# Shaping an antibody interface on CusF

A proline in a glycine-rich loop is the landmark of this site on the cation efflux system protein CusF, from an unclassified Variovorax. Our starting binder, an antibody Fv, gathers both of its chains around that ring. All the structures and outcomes here come from prediction, and none has been measured.

Target: MAEGKVESVEPDSITISHGPVPSLKWPSMTMGFSKPDANAFAEVKPGDTVRFEFKEGGPMGYELLTVQRVQPGAKQ

Starting design: VH: EVQLVESGPGLVQPSQSLSITCTVSGFSLTEHMVHWVRQSPGKGLEWLGVISAVDITYYNAAFISRLSITKDNSKSQVFFKMNSLQPNDTAVYYCDRFDMELMVSDYWGQGTLVTVSA VL: DVLMTQSPLSLPVSLGDQASISCRSSQTRLYRNRKIRIEWYLQKPGQSPKLLIYKTSNRFYGVPDRFSGSGSGTDFTLKISRVEAEDLGVYYCFQESQDTATFGGGTKLEIK

Predicted complex (target, then binder):
């Protein structure tokens, strides 16, 4: 589970500027993530803060499993 | 600036193994992936495989039985090994950076020619 | 597996002409119903491929706006509005998915 701000949404991918992912030793960075299908996560817009899960997937890197918008001020 | 440089043996005897080192600069192997591609007159460009930022590999099914990709993040090097070379493996071999933000192979090395003697 | 077929194989032009290069996929669906997206590369003689277009229609950094990509489903096109001498070479389309990555056979853009 990671968190970040959506930078862009495209038919096949979502670009997220995310915080650190310690389990993978990732710093904060901006990455593209594949969608499982073109209609997935249609509610997600650029500027949204999201929590998301992903998996590794082949030549294109990482694929989103879940995306949830986070309300302003929500804490974990 | 992003650069990739392939270093290989040039000439390989039939049935021997090929080892190529890709040395990268201008980016971290922990933040981007590296693809391997070859180019031959008979088959053009062929994608061979990838090593991810976390050392997970995926290989073209036609090569999976004889291909191994590894890396050393601290040395900024990716290692390509292919076994059982034959004359039709003669090609220019490239490594390229797969940019994790854009999700595209954006920068390629100059390539290294590998000739397998007939 | 996905096959990418380019046409024409050779495209002779005069400088200043418009050029159009086609790339067709053998499949419309990939891993888990994802649609195909492609990249376009130019390889000039003696050089490695250089990225021109990614995600079907986005120009890579530094690529002139005379290059444009379009397409959907199985059919994709690269257009050059006014061919210049530095545009000569071989153009490749490339598709990638979570399971496969495949190049087209190439289109040579050359002076007639």
């Amino acid at each position: 589970m990671a968190e970040g701000k959506v930078e862009s949404v495209e038919p096949d991918s979502i670009t997220i500027s995310h915080g650190p992912v310690p389990s993978l030793k990732w710093p904060s960075m901006t990455m593209g993530f594949s969608k499982p299908d073109a209609n997935a996560f249609a509610e997600v817009k650029p500027g949204d803060t999201v929590r998301f899960e992903f998996k590794e997937g082949g030549p294109m890197g990482y694929e989103l499993l879940t995306v949830q918008r986070v309300q302003p001020g929500a804490k974990q | 600036e992003v650069q990739l440089v392939e270093s290989g043996p040039g000439l390989v005897q039939p049935s021997q193994s090929l080892s190529i080192t890709c040395t990268v600069s201008g980016f971290s192997l922990t933040e981007h992936m590296v693809h391997w591609v070859r180019q031959s007159p008979g088959k053009g460009l062929e994608w061979l495989g990838v090593i991810s930022a976390v050392d997970i590999t995926y290989y073209n099914a036609a090569f999976i039985s004889r291909l191994s990709i590894t890396k050393d993040n601290s040395k900024s090097q990716v290692f390509f090994k292919m076994n059982s070379l034959q004359p039709n493996d003669t090609a220019v071999y490239y490594c390229d950076r797969f940019d994790m933000e854009l999700m595209v192979s954006d920068y390629w090395g100059q390539g290294t020619l590998v000739t397998v003697s007939a | 597996d996905v096959l990418m077929t380019q046409s024409p194989l050779s495209l002779p032009v005069s400088l200043g002409d418009q050029a159009s290069i086609s790339c067709r996929s053998s499949q419309t669906r990939l891993y888990r119903n994802r649609k195909i997206r492609i990249e376009w590369y130019l390889q000039k003689p003696g050089q490695s491929p250089k990225l021109l277009i990614y995600k079907t229609s986005n120009r890579f950094y530094g690529v002139p706006d005379r290059f444009s990509g379009s397409g959907s489903g199985t059919d994709f096109t690269l257009k050059i509005s006014r061919v210049e001498a530095e545009d000569l070479g071989v153009y490749y389309c490339f598709q990638e998915s979570q399971d496969t990555a495949t190049f087209g056979g190439g289109t040579k853009l050359e002076i007639k």

Binder residues carry H: or L: for the heavy or light chain, and target residues have no prefix. Numbering is sequential along each chain and follows no antibody scheme. Each step mutates the current lead, the best design so far, and is judged against it.

## Around Pro59 and Met60

Problem 1. H:Phe98, in CDR-H3, rests against Met60. Explain what H:Phe98→Gln does to predicted binding.

Solution. It impairs it, and the starting design remains the lead. The variant cannot be placed on the target with confidence, so we have no new contacts to read. An aromatic ring is a natural partner for methionine, and a polar amide probably replaces it poorly.

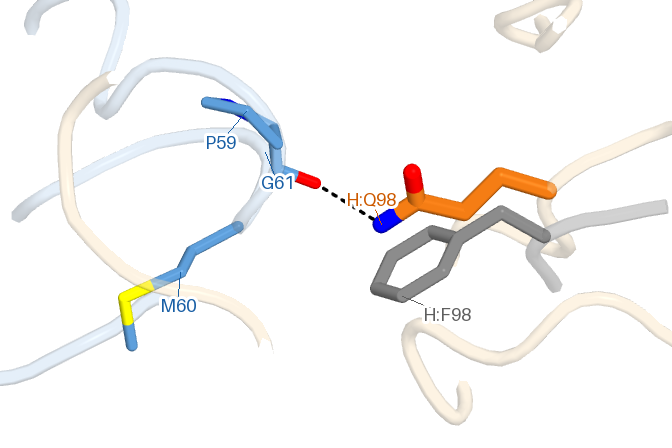
H:Phe98→Gln beside Pro59, Met60 and Gly61, with the old side chain gray, the new one orange and the target's residues blue. Only one of the repeated predictions is pictured each time, with dashes for its possible hydrogen bonds; the text counts only contacts that most of the models share.

Problem 2. H:Val50, in CDR-H2, only grazes Gly58 and Pro59. Assess whether H:Val50→His damages modelled binding.

Solution. It doesn't; modelled binding is stable, and we keep the lead. Histidine settles against Pro59, so there seems to be room for a ring, but the closer contact brings no clear benefit.

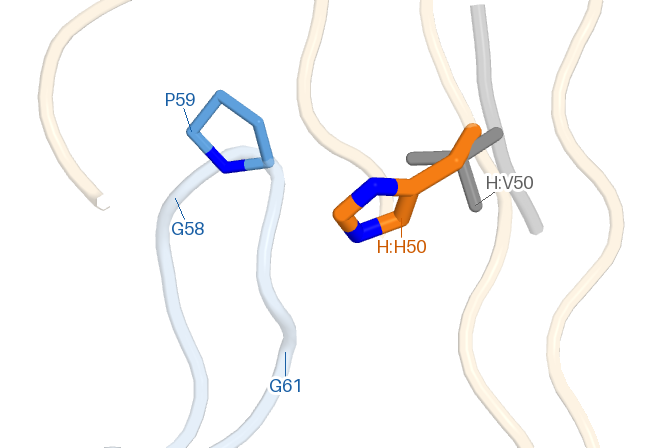
H:Val50→His with Gly58, Pro59 and Gly61.

Problem 3. In CDR-L3, L:Ser97 brushes Pro59 and Met60, while L:Gln98 hydrogen-bonds to Ser34. A basic question: what does L:Ser97→Thr/L:Gln98→Pro do to predicted affinity?

Solution. It raises it, and both mutations enter the lead. Threonine stays in light contact, now also with Gly57, and proline gives up the hydrogen bond to lie against Met60. H:Met100 gains Trp26 and L:Glu96 gains Pro59, while H:Met103 and L:Arg37 leave Met60 and L:Ala101 eases away from Pro59. Proline may stiffen the loop while offering methionine a nonpolar surface, but we cannot credit either mutation alone.

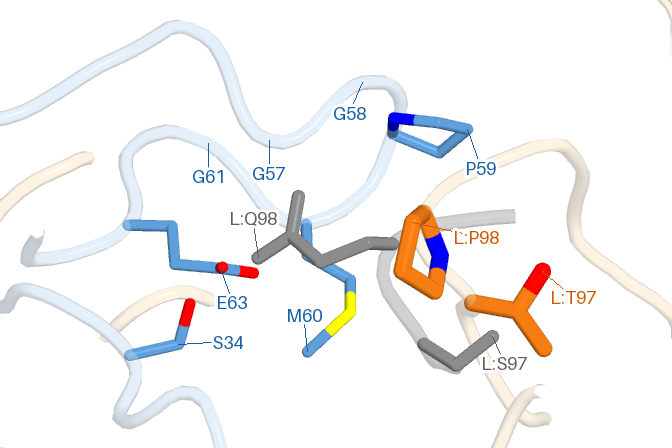
L:Ser97→Thr/L:Gln98→Pro near Ser34, Pro59, Met60 and Glu63.

Problem 4. In this lead, H:Phe98 still lies against Met60. State whether H:Phe98→Gln is predicted to be favourable or unfavourable here.

Solution. Strongly unfavourable, so phenylalanine stays. Glutamine hydrogen-bonds to the backbone of Pro59 but loses Met60. Other contacts go too: H:Met33 with Gly61, H:Met100 with Trp26, and L:Lys35 with Pro11. With the same mutation faring poorly in both backgrounds, we can infer that the ring provides support a hydrogen bond cannot replace.

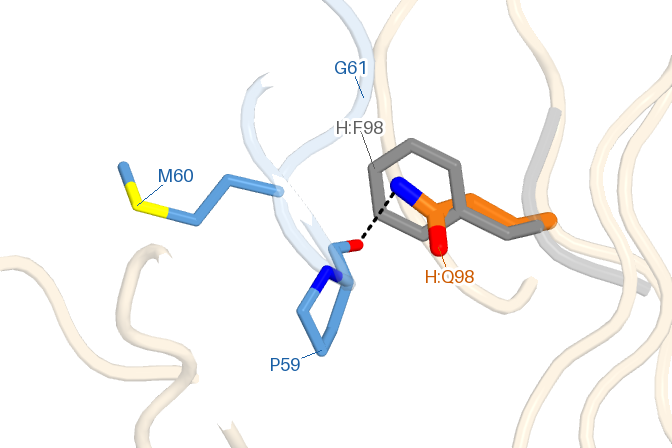
H:Phe98→Gln with Pro59, Met60 and Gly61.

Problem 5. L:Ala101, in CDR-L3, just reaches Pro59. Is the L:Ala101→Asn variant expected to be a poorer binder than the current lead?

Solution. Yes, a far poorer one by prediction, and it is dropped. No reliable bound structure emerges. Perhaps the larger, polar side chain crowds the space beside the proline, though the slight original contact does little to explain so large an effect.

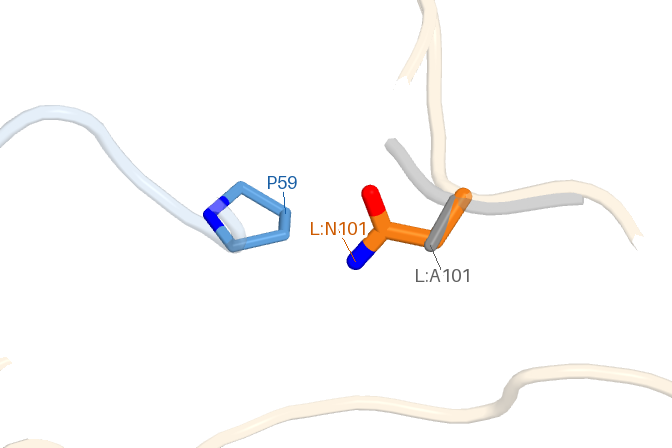
L:Ala101→Asn near Pro59, with the variant laid onto the earlier design's pose.

## The Pro11 loop

Problem 6. L:Lys35, in CDR-L1, leans on Pro11. Explain what L:Lys35→Val does to computed binding.

Solution. It enhances it, and valine joins the lead. The new side chain keeps Pro11 and adds Asp12 and Ala38. A compact, branched group probably fits this patch better than a long, flexible one. Notice that the lysine had no salt bridge to lose, despite the aspartate nearby.

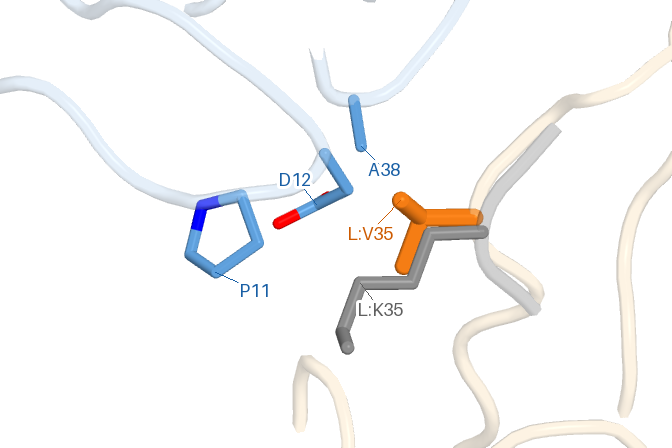
L:Lys35→Val with Pro11, Asp12 and Ala38.

## Glu56 and the strand from Thr30 to Ser34

Problem 7. H:Ser52, in CDR-H2, sits at the edge of contact with Glu56 and Tyr62. Assess whether H:Ser52→Asp damages predicted binding.

Solution. It does; predicted binding suffers badly, and serine stays. The variant's placement is too uncertain to inspect. A likely cause is repulsion, since the mutation puts a carboxylate beside that of Glu56.

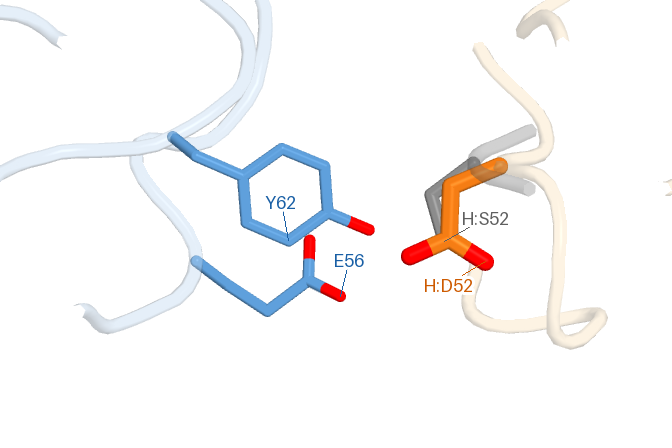
H:Ser52→Asp near Glu56 and Tyr62, with the variant laid onto the earlier design's pose.

Problem 8. H:Glu101, in CDR-H3, touches Thr30 and shares a backbone hydrogen bond with Gly32. What does H:Glu101→Ile do to modelled affinity?

Solution. It reduces it, so the lead stands. Isoleucine keeps Thr30, but the backbone bond disappears and neighbouring H:Met100 loses Met31. A side chain that branches close to the backbone may disturb the way this loop lines up with the target's strand.

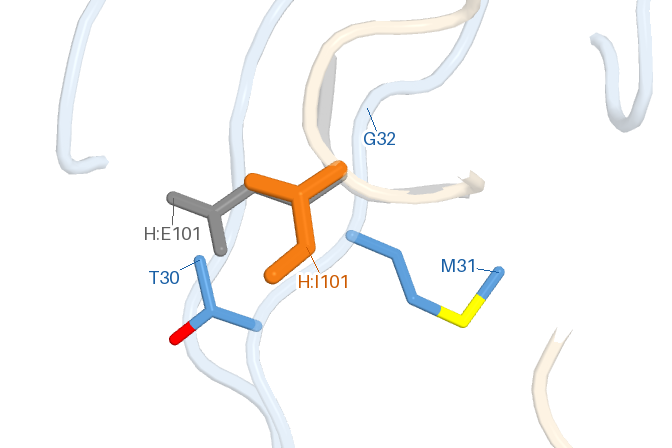
H:Glu101→Ile with Thr30, Met31 and Gly32.

Problem 9. H:Met103, in CDR-H3, lies across Gly32, Phe33 and Ser34, and L:Arg34, in CDR-L1, forms a salt bridge with Glu63. State whether H:Met103→Gln/L:Arg34→Ser is computed to be favourable or unfavourable for binding.

Solution. Very unfavourable, and neither mutation is kept. Glutamine retains Gly32 and Phe33 and hydrogen-bonds to Ser34 and the backbone of Met60. Serine bonds to the backbone of Pro36, but the salt bridge is gone. The new hydrogen bonds apparently fail to repay the lost charge pair, the lost nonpolar side chain, or both.

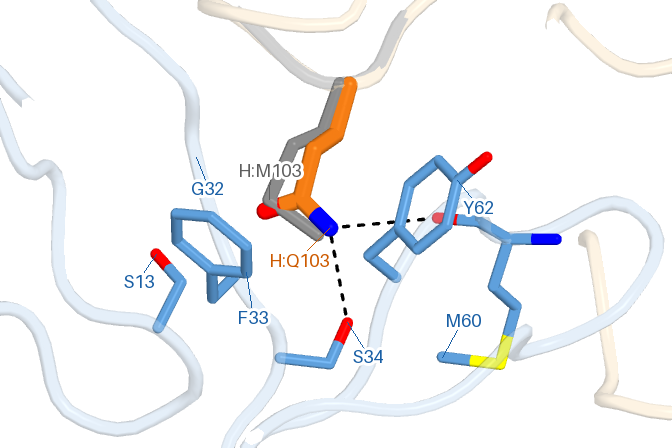
H:Met103→Gln among Ser13, Gly32, Phe33, Ser34, Met60 and Tyr62.

## Glu63

Problem 10. Take L:Arg34 by itself, again starting from its salt bridge with Glu63. Is the L:Arg34→Asn variant predicted to be a poorer binder than the current lead?

Solution. Yes, much poorer, and arginine stays. Asparagine finds no lasting partner. L:Arg32 takes over Glu63 but comes near the like charge of the target's Lys55. Meanwhile L:Val35 loses Asp12 and Ala38, and L:Lys55 loses a hydrogen bond to Ser13. Arginine's reach and charge seem to hold this region in place, which would also fit the serine variant in the previous step.

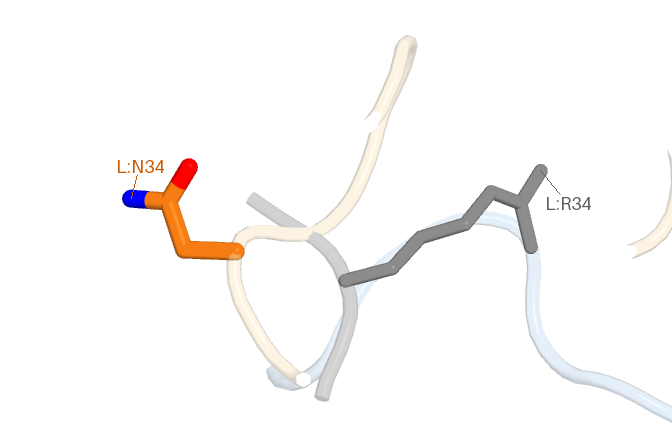
L:Arg34→Asn, with the old binder laid onto the new pose and no target residue close enough to draw.

## Trp26 and Tyr62

Problem 11. H:Val54, in CDR-H2, contacts Leu24. Explain what H:Val54→Asn does to expected binding.

Solution. It enhances it, and asparagine is carried forward. The Leu24 contact survives, and the amide adds hydrogen bonds to Glu56 and Tyr62. The likely advantage is that it engages polar groups valine could not, without giving up the existing contact.

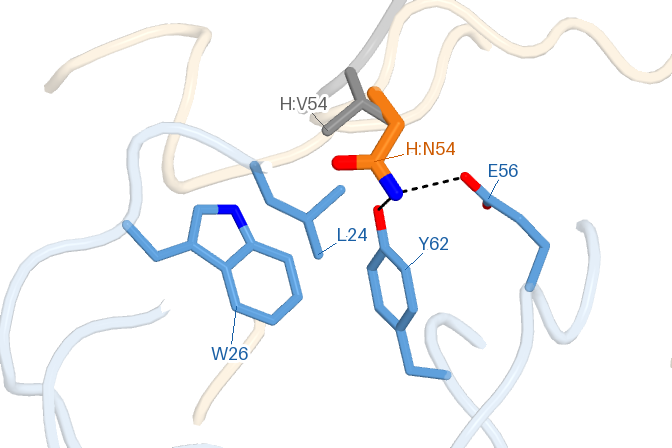
H:Val54→Asn with Leu24, Trp26, Glu56 and Tyr62.

Problem 12. H:Ala53, in CDR-H2, skims Trp26 and Tyr62, and L:Glu96, in CDR-L3, rests on Pro59 and Met60. Assess whether H:Ala53→Leu/L:Glu96→Lys damages predicted binding.

Solution. It doesn't; predicted binding improves, and both mutations enter the lead. Leucine nestles against both aromatic rings, and its backbone hydrogen-bonds to Tyr62. H:Asn54 gains a hydrogen bond to Trp26 and another, through its backbone, to Tyr62. Lysine only brushes Pro59 and Met60, while H:Thr30 loses Trp26, H:Glu31 loses Pro27 and H:Val50 loses Pro59. Filling the space by the rings is a plausible explanation, but this step cannot separate it from the charge reversal.

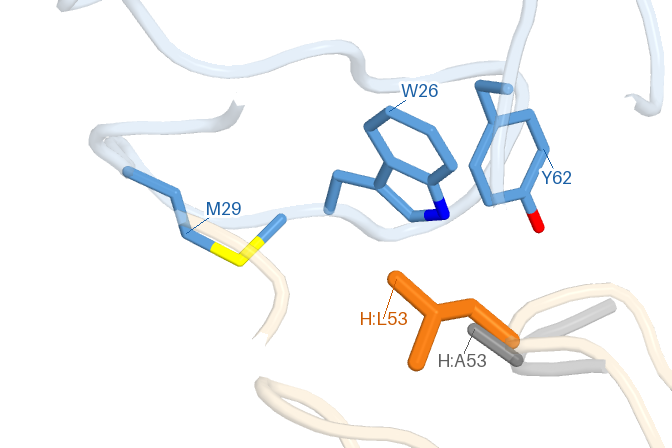
H:Ala53→Leu with Trp26, Met29 and Tyr62.

Problem 13. H:Met33, in CDR-H1, covers Gly61. What does H:Met33→Phe do to computed affinity?

Solution. It leaves it about the same, and methionine stays. The ring reaches Tyr62 as well as Gly61, and H:Asn54, H:Phe98 and L:Lys96 pick up contacts. However, hydrogen bonds are lost from H:His35 to Pro59, H:Leu53 to Tyr62 and H:Asn54 to Glu56. The gains and losses seem to cancel.

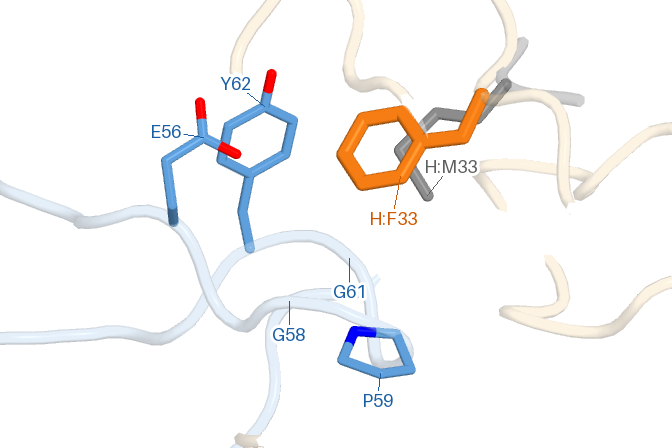
H:Met33→Phe with Glu56, Pro59, Gly61 and Tyr62.

## Charges along CDR-L1

Problem 14. L:Arg37 forms salt bridges with Glu10 and Asp12. State whether L:Arg37→Ser is predicted to be favourable or unfavourable for binding.

Solution. Neither; it looks neutral, and the lead is unchanged. Serine stays against Asp12 and hydrogen-bonds to it. L:Lys55 moves against Glu10 and L:Lys96 against Met60, while L:Arg34 leaves Pro36. These shifts may compensate for the lost salt bridges, so arginines in the same loop need not matter equally.

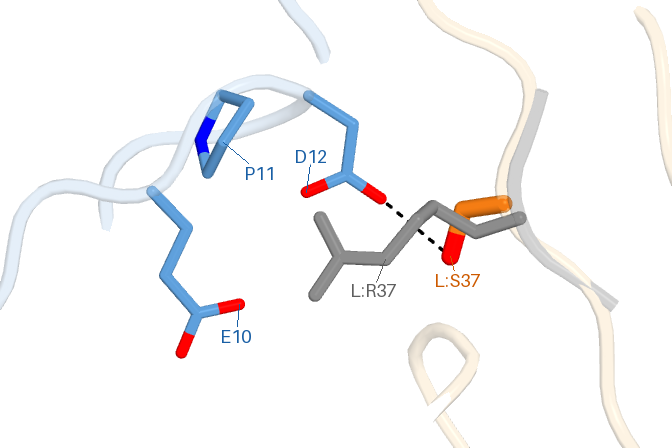
L:Arg37→Ser with Glu10, Pro11 and Asp12.

Problem 15. L:Arg29 makes no persistent contact with the target. Is the L:Arg29→Glu variant expected to be a poorer binder than the current lead?

Solution. No, it is predicted to be about equivalent, and it is not adopted. Glutamate also stays clear of the target, which probably explains why the reversed charge is tolerated. H:Asn54 changes how it bonds to Tyr62 and loses Glu56, with no evident link to this mutation.

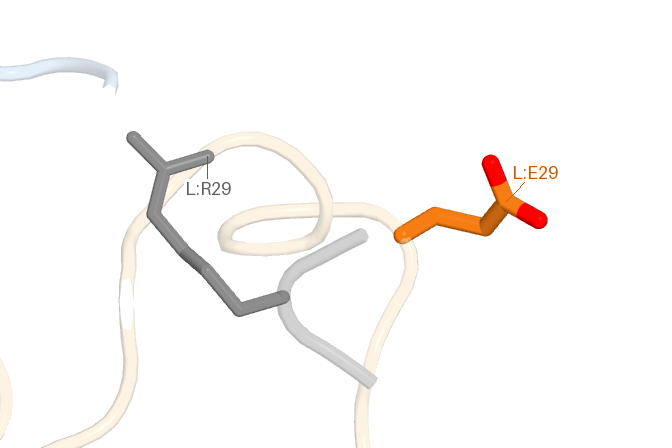
L:Arg29→Glu, with the old binder laid onto the new pose and no target residue close enough to draw.

## What this target wants

The best design is the lead from step 12, carrying H:Ala53→Leu/H:Val54→Asn/L:Lys35→Val/L:Glu96→Lys/L:Ser97→Thr/L:Gln98→Pro. Its interface is modelled with confidence, and it is predicted to bind far better than the starting design.

Final design: VH: EVQLVESGPGLVQPSQSLSITCTVSGFSLTEHMVHWVRQSPGKGLEWLGVISLNDITYYNAAFISRLSITKDNSKSQVFFKMNSLQPNDTAVYYCDRFDMELMVSDYWGQGTLVTVSA VL: DVLMTQSPLSLPVSLGDQASISCRSSQTRLYRNRVIRIEWYLQKPGQSPKLLIYKTSNRFYGVPDRFSGSGSGTDFTLKISRVEAEDLGVYYCFQKTPDTATFGGGTKLEIK

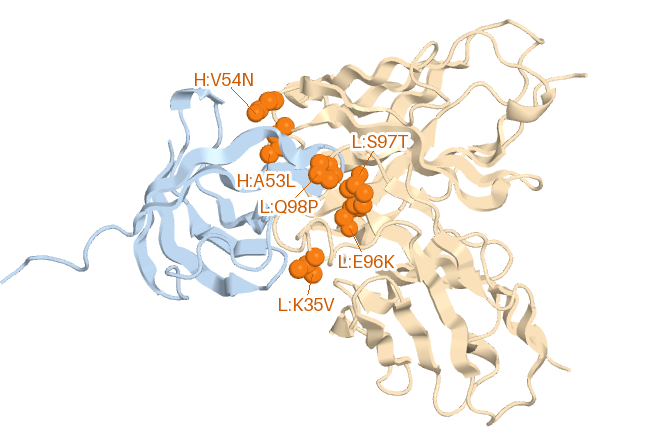
The whole final complex, with the target pale blue, the binder pale orange and the side chains that differ from the start as orange spheres.

The predictions favor nonpolar cover around Pro59 and Met60, with aromatic H:Phe98 and small L:Ala101, alongside H:His35 and H:Trp47, which contact the proline but were never varied. They favor compact L:Val35 at Pro11, long, positive L:Arg34 at Glu63, and a CDR-H3 whose backbone pairs with Gly32. Near Trp26, Glu56 and Tyr62, they favor small, neutral H:Ser52 and the hydrogen-bonding amide of H:Asn54. H:Leu53 and L:Pro98 supply nonpolar contacts, though each is supported only as part of a double mutation.

The predictions argue against amides at H:98 and L:101, an acid at H:52, isoleucine at H:101, and short, neutral replacements for L:Arg34. H:33, H:50, L:29 and L:37 tolerate the substitutions tried. Above all, the favored designs keep their key packing and the Glu63 salt bridge, and add hydrogen bonds where these can be had without sacrificing either.